The target is the ferredoxin subunit of a non-heme iron oxygenase from Acidobacteriota, possibly one domain of it. The binder is an antibody Fv, with residues numbered sequentially along each chain. The structures and the outcomes described here are all computational predictions from a structural model: they are likely, but none has been verified by experiment.

Target sequence: MGRLIKVANKSDLESGNGLCIEVDGRAIAVFNVNGEYFALDNTCIHRGGPLGEGFVDTVNCTVQCPWHGWIYSLQTGEATFNPGSKVEKFAVLVEGEDIKVEFD

Starting design, VH and VL: VH: QVQLQESGAEVMKPGASVKISCKATGYTFTSHTIEWMKQRPGGGLEYIGEIVLFLGKGYYNEKFKGKATFTADTSSNTAYMQLSSLTSEDSAVYYCARDDPPIEYWGQGTTLTVSS VL: DIELTQSPATLSVTPGDSVSLSCRASQSVGKRLHWYQQKSHEPPRLLIKYASESLSGIPSRFSGSGSGTDFTLSINSVETEDFGMYFCGQTLGKVVTFGGGTKLEIK

The starting design sits over two target loops, T43 to G48 and T80 to P83, and over the stretch from W67 to I71. Target R47 is ringed by acids: VH E35, E50 and D99 all form salt bridges with it. VL R32 reaches the backbone of C44, I45 and H46, while VL G93 pairs with R47 backbone to backbone. On the VH side, S31 meets N82, T33 hydrogen-bonds W70, F54 packs on I71 and F81, and Y59 covers W67 and H68.

## VH Y59K, VL T91S

In CDR-H2, Y59 packs on W67 and H68 and hydrogen-bonds the backbone of H68. In CDR-L3, T91 packs on R47. This variant changes both, to K59 and S91, and by the model it is less likely to bind than the starting design, which remains the baseline. K59 keeps only its packing on H68, S91 makes slight contact with H46 and R47, and the D99 salt bridge is lost. Lysine has no aromatic ring to lay against W67, which may be part of the cost.

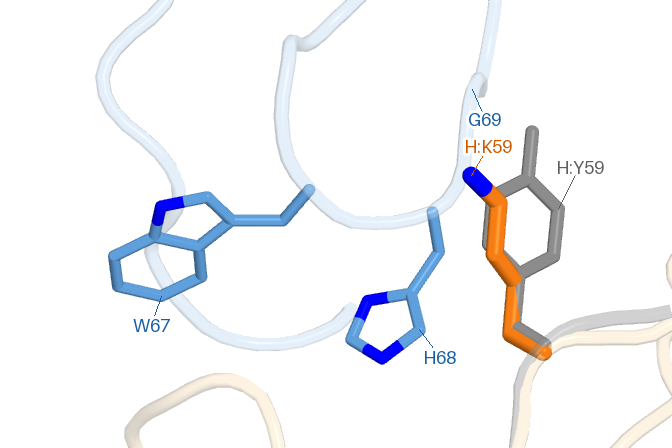
VH Y59K beside target residues W67, H68 and G69, with the old side chain in gray, the new one in orange and the target in blue. These views use one predicted model apiece and draw its polar contacts as dashes; the description keeps to bonds found in a majority of the models.

## VH I103V, VL R32N, VL T91Y

I103 in CDR-H3 only grazes R47. R32 in CDR-L1 hydrogen-bonds the backbone of C44, I45 and H46 and packs on R47, where T91 also packs. With all three edited, predicted affinity decreases and the baseline stands. V103 and N32 have no lasting contact with the target, and Y91 touches H46 and R47 only lightly. The likeliest reason is that asparagine is too short to replace arginine's reach, though the edits came together.

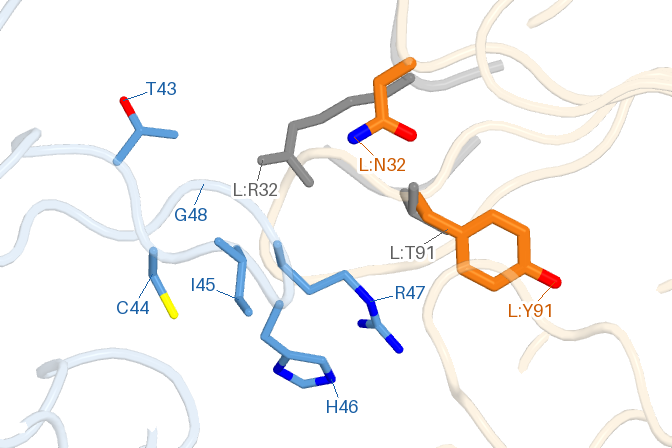
VL R32N and T91Y near the target loop from T43 to G48.

## VH E50D, VL G93I, VL K94R

E50 in CDR-H2 hydrogen-bonds H46, forms a salt bridge with R47 and packs on H68. G93 pairs with the backbone of R47, and its neighbor K94 packs on W67 and hydrogen-bonds H68 through its own backbone. The three edits together have a strongly negative predicted effect, so the baseline is unchanged. The model does not place the new residues with confidence, so their contacts cannot be read. Aspartate keeps the charge but is shorter, and isoleucine puts bulk where glycine had none; either could be responsible.

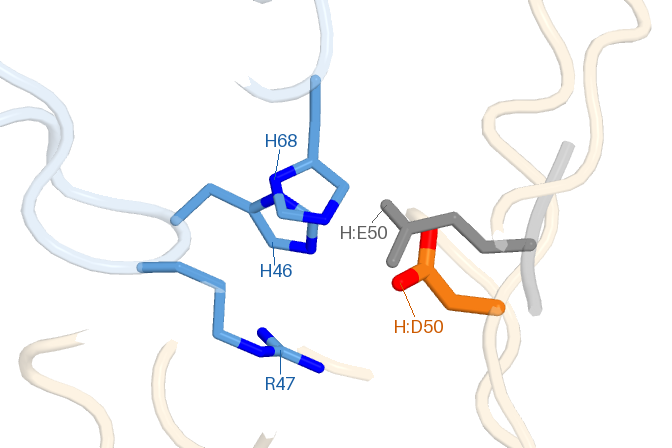
VH E50D with target residues H46, R47 and H68.

## VH H32Y, VL V96L

H32 in CDR-H1 brushes F81 and N82, and V96 in CDR-L3 packs on R47. Changing them to Y32 and L96 leaves computed binding about level, and the baseline is kept. Y32 now packs on P83, L96 still packs on R47, and P101 gains packing on W70. Against that, D99 loses its salt bridge and R32 loses part of its hold on H46 and R47. Gains and losses may simply offset each other.

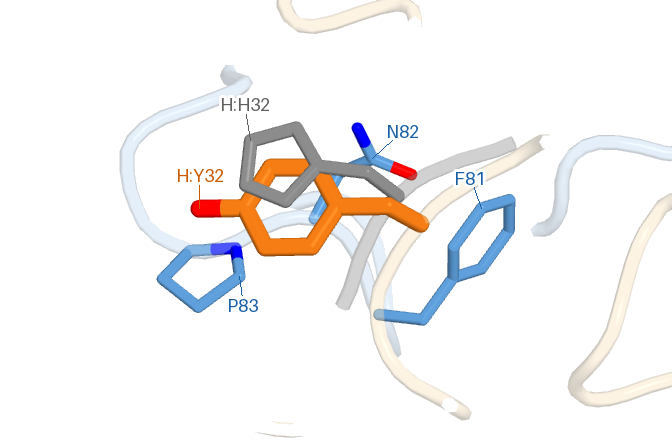
VH H32Y beside target residues F81, N82 and P83.

## VH T33D, VL T91S

T33 in CDR-H1 hydrogen-bonds W70, and T91 packs on R47. With D33 and S91 in their place, the variant is more likely to bind, by the model, and becomes the new baseline. D33 hydrogen-bonds both H46 and W70 and packs on W70, and P101 now packs there too. S91 makes only light contact, and the D99 salt bridge is absent. An acid that can engage two polar-edged aromatic residues is a reasonable explanation, although S91 arrived with it.

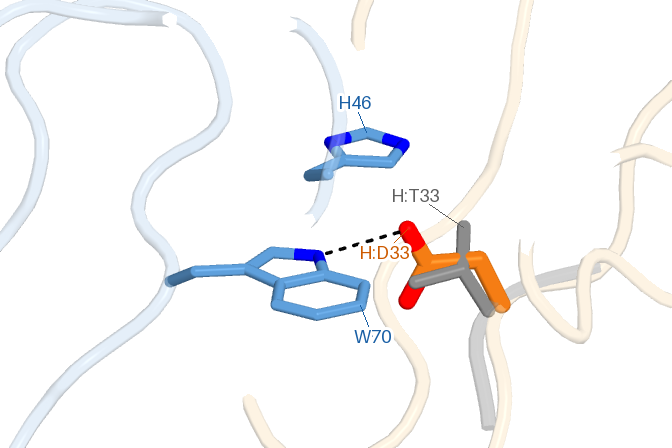
VH T33D with target residues H46 and W70.

## VH E50T, VL G93I

In the new baseline E50 still hydrogen-bonds H46 and holds R47 in a salt bridge, and G93 keeps its backbone pairing with R47. This variant edits both, and computed binding goes down sharply; the baseline stays. Neither new residue is placed confidently. Threonine carries no charge to offer R47, a probable loss, but the bulk of I93 could matter as much.

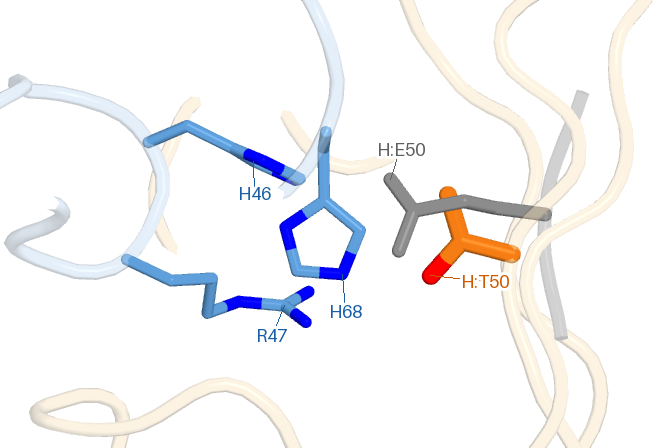
VH E50T with target residues H46, R47 and H68.

## VH D100S, VL G93L

D100 in CDR-H3 lies lightly against S85, and G93 pairs with the backbone of R47. The edits to S100 and L93 make the variant less likely to bind, by the model, so it is not carried forward. L93 packs on W67 but gives up the pairing with R47, R32 no longer packs on R47, and K94 loses its hydrogen bond to H68. A large side chain in place of glycine probably disturbs this close contact.

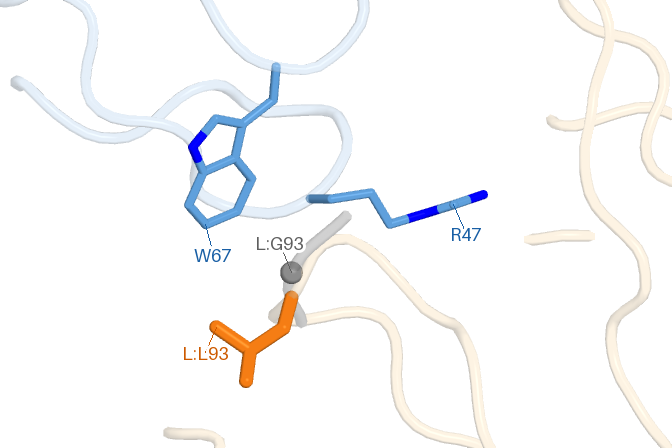
VL G93L near target residues R47 and W67.

## VL S91Y, VL V96L

Both residues face R47 from CDR-L3: S91 lightly, V96 by packing. Once they become Y91 and L96, predicted affinity decreases by a large margin, and the baseline holds. The direct contacts hardly differ, and D99 even regains its salt bridge. What goes is R32's hydrogen bond to the backbone of H46 and its packing on R47. Tyrosine's extra size may crowd R32, but the contacts do not fully account for so large a drop.

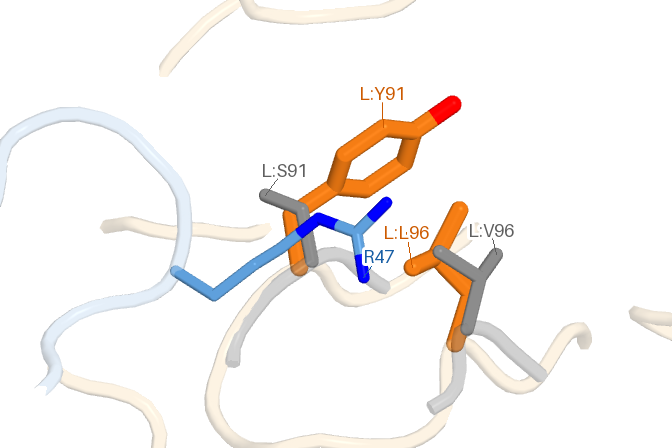
VL S91Y and V96L around target residue R47.

## VH T30F, VL V96D

T30 in CDR-H1 skims F81, and V96 packs on R47. With F30 and D96, the predicted effect is negative and the baseline remains. D96 does form a salt bridge with R47, F30 still only skims F81, and D100 gains a backbone hydrogen bond to N82. D33, however, loses its hydrogen bond to H46. The contacts do not clearly explain the result; one more acid at an already acid-lined arginine may simply add little.

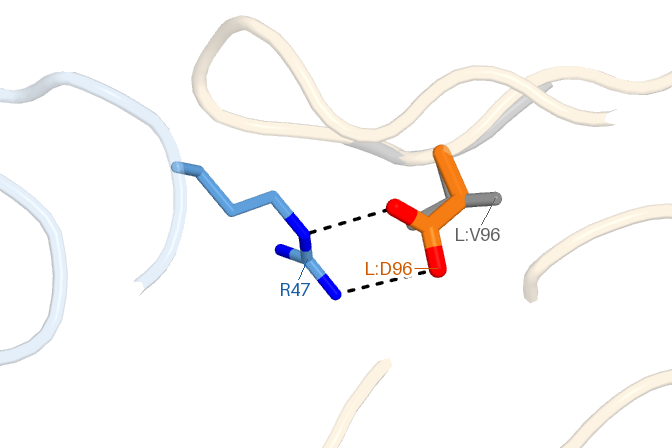
VL V96D with target residue R47.

## VH S31G, VH L55M, VH Y59D

S31 packs on N82 and hydrogen-bonds it through its backbone, L55 packs on G69, and Y59 packs on H68 and hydrogen-bonds its backbone. The triple edit is less likely to bind, by the model, leaving the baseline in place. G31 only grazes F81, N82 and P83; M55 still packs on G69; D59 still contacts H68. Hydrogen bonds from D99 and R32 to H46, and from K94 to H68, disappear. Glycine has no side chain to pack on N82, a likely part of the loss.

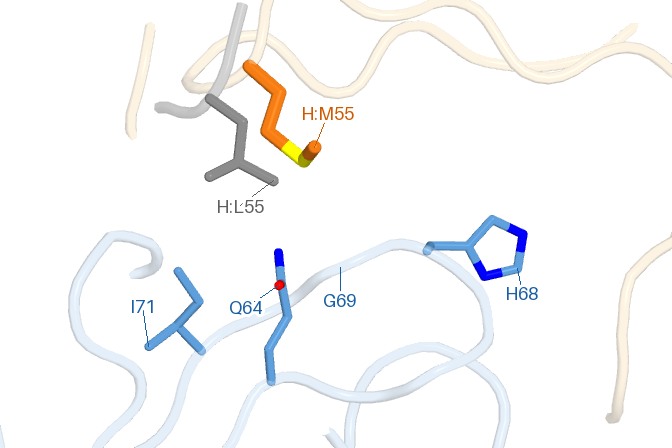
VH L55M near target residues Q64, H68, G69 and I71.

## VH S31W, VH P101Y

Here S31 again starts with its N82 contacts, and P101 in CDR-H3 packs on I45 and W70. Substituting W31 and Y101 sends computed binding down, and the baseline stays. W31 keeps the backbone hydrogen bond and packs on P83, while Y101 packs on H46 and W70. D99 regains its salt bridge, but D33 stops packing on W70 and Y59 loses its hydrogen bond to H68. Two much larger side chains may have shifted their neighbors.

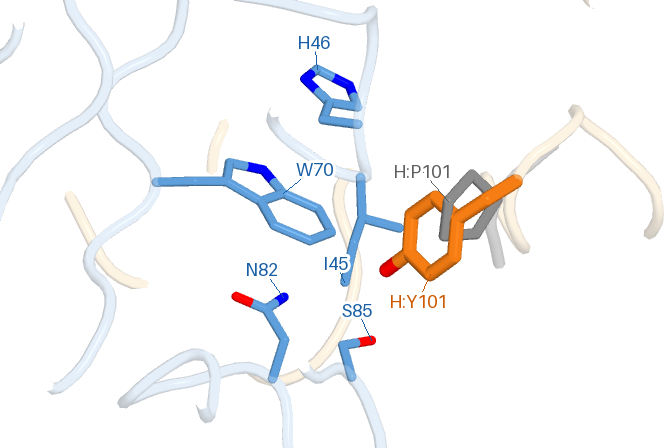
VH P101Y among target residues I45, H46, W70, N82 and S85.

## VH F54S, VL L92N, VL G93S

F54 in CDR-H2 packs on F81, L92 lies lightly by R47 and G48, and G93 pairs with R47. After all three edits, predicted affinity decreases and the baseline is retained. S54 still contacts F81, N92 adds a light touch on W67, and S93 keeps the backbone pairing. D99 gains its salt bridge as R32 loses its packing on R47. Losing an aromatic ring opposite F81 is the plainest candidate, but it is not isolated.

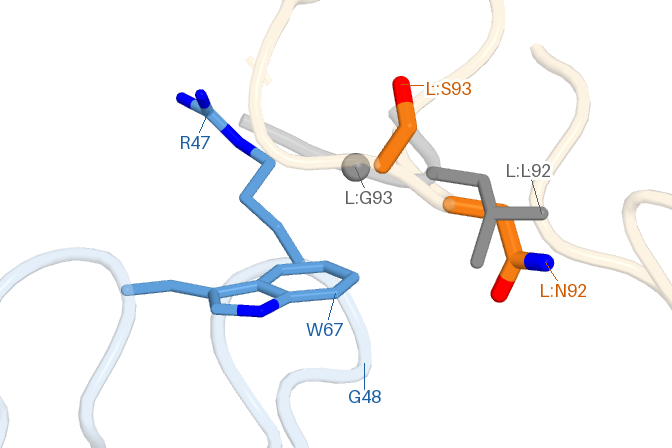
VL L92N and G93S with target residues R47, G48 and W67.

## VH S31N, VH L53P, VH F54Y

S31 holds N82, F54 packs on F81, and L53, next to it in CDR-H2, has no lasting target contact. With N31, P53 and Y54, the variant is more likely to bind, by the model, and it replaces the baseline. N31 makes a second backbone hydrogen bond with N82 and packs on P83, and Y54 packs on T80 as well as F81. V52, Y59 and D100 also gain contacts. Tyrosine keeps the ring and adds a polar group, which may suit this mixed surface; P53 still makes no lasting contact, so its share is unclear.

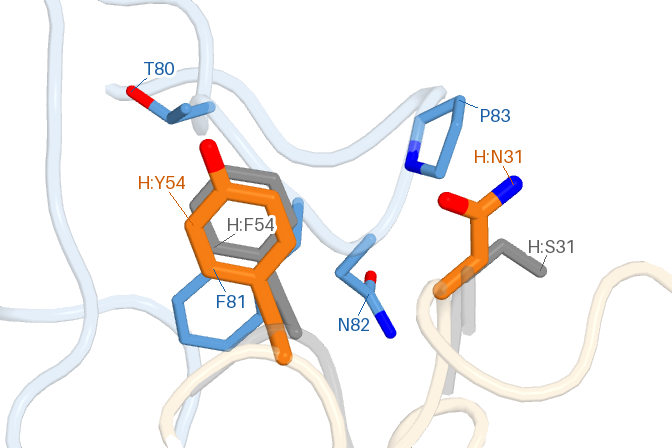
VH S31N and F54Y beside target residues T80, F81, N82 and P83.

## VH D33Y, VL Y50V

D33 now hydrogen-bonds W70 and packs on it, and Y50 in CDR-L2 grazes I45. Changed to Y33 and V50, they bring a large negative predicted effect, and the baseline is kept. Y33 packs on H46, H68 and W70 and hydrogen-bonds the backbone of H68, while V50 makes no lasting contact. N31, H32 and V52 each lose a contact with the N82 and F81 side. The bulk of Y33 may push CDR-H1 away from that loop.

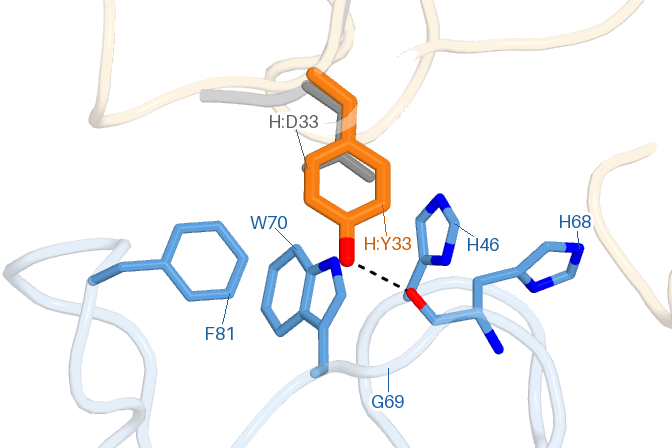
VH D33Y among target residues H46, H68, G69, W70 and F81.

## VH H32Y, VH E35D

H32 hydrogen-bonds N82, and E35 forms a salt bridge with R47. When both are edited, to Y32 and D35, predicted affinity increases and this variant becomes the baseline. Y32 packs on N82 and P83, and D35 keeps the salt bridge. D99 regains its own, Y47 packs on R47 and P101 on H46, at the price of one N31 backbone hydrogen bond. An aromatic ring against a proline is favorable chemistry, and the shorter acid still answers R47's charge, so either edit may contribute.

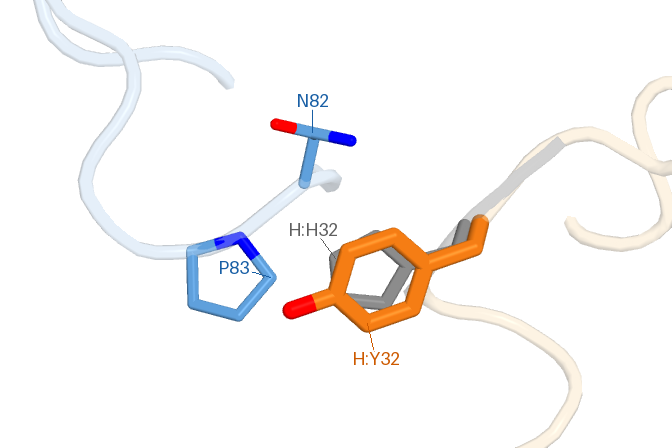
VH H32Y with target residues N82 and P83.

## VH N31S, VH L55I, VL L92W

N31 pairs with the backbone of N82 and packs on P83, L55 packs on G69, and L92 rests lightly on R47 and G48. Editing all three makes the variant less likely to bind, by the model, and the baseline stands. S31 hydrogen-bonds the backbone of F81 and still contacts N82 and P83. I55 is reduced to light contact, and W92 packs on T43 and G48. Meanwhile Y32, Y47 and R32 each lose packing, which may outweigh what W92 adds.

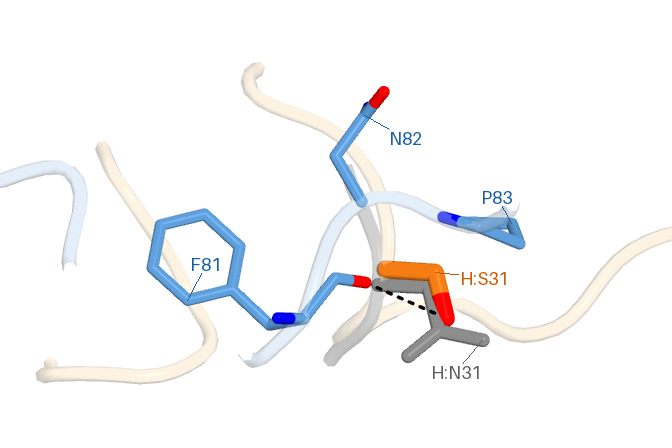
VH N31S near target residues F81, N82 and P83.

## The final design

The best design by the model is the H32Y and E35D variant, which also carries VH S31N, T33D, L53P and F54Y and VL T91S. It is predicted to be far more likely to bind than the starting design.

Final design, VH and VL: VH: QVQLQESGAEVMKPGASVKISCKATGYTFTNYDIDWMKQRPGGGLEYIGEIVPYLGKGYYNEKFKGKATFTADTSSNTAYMQLSSLTSEDSAVYYCARDDPPIEYWGQGTTLTVSS VL: DIELTQSPATLSVTPGDSVSLSCRASQSVGKRLHWYQQKSHEPPRLLIKYASESLSGIPSRFSGSGSGTDFTLSINSVETEDFGMYFCGQSLGKVVTFGGGTKLEIK

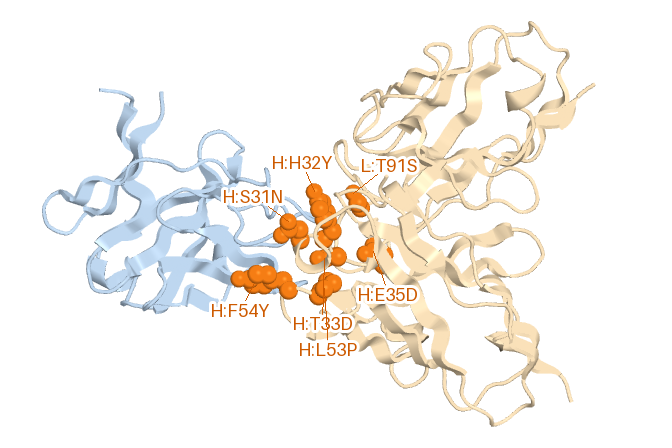
The whole final complex, with the target in pale blue, the binder in pale orange and side chains that differ from the start as orange spheres.

## What this target wants from a binder

The predictions favor acids around target R47: VH D35, E50 and D99. Both replacements of E50 fare far worse, though each came with VL G93I, so the blame is shared. An extra acid at VL 96 does not help in the one combination tried.

At VH 33, aspartate facing H46 and W70 looks best; tyrosine accompanies a steep fall. Along the N82 and P83 loop, asparagine at VH 31 and tyrosine at VH 32 are favored, while glycine, tryptophan and a return to serine at 31 all appear in weaker variants. H32Y is neutral in one pairing and part of a gain in another, so it may depend on context. At VH 54, an aromatic residue suits F81, with tyrosine ahead of serine. The model also favors keeping Y59 for W67 and H68, and L55 for G69, since every substitute tried there sits in a weaker variant.

On the light chain, the predictions favor keeping R32 long and charged for the C44 to H46 backbone, and leaving G93 small: isoleucine, leucine and serine all come with losses. Tyrosine at VL 91 is best avoided, as both variants carrying it fall. Because edits always arrived in groups, these are leanings for single positions, not proofs.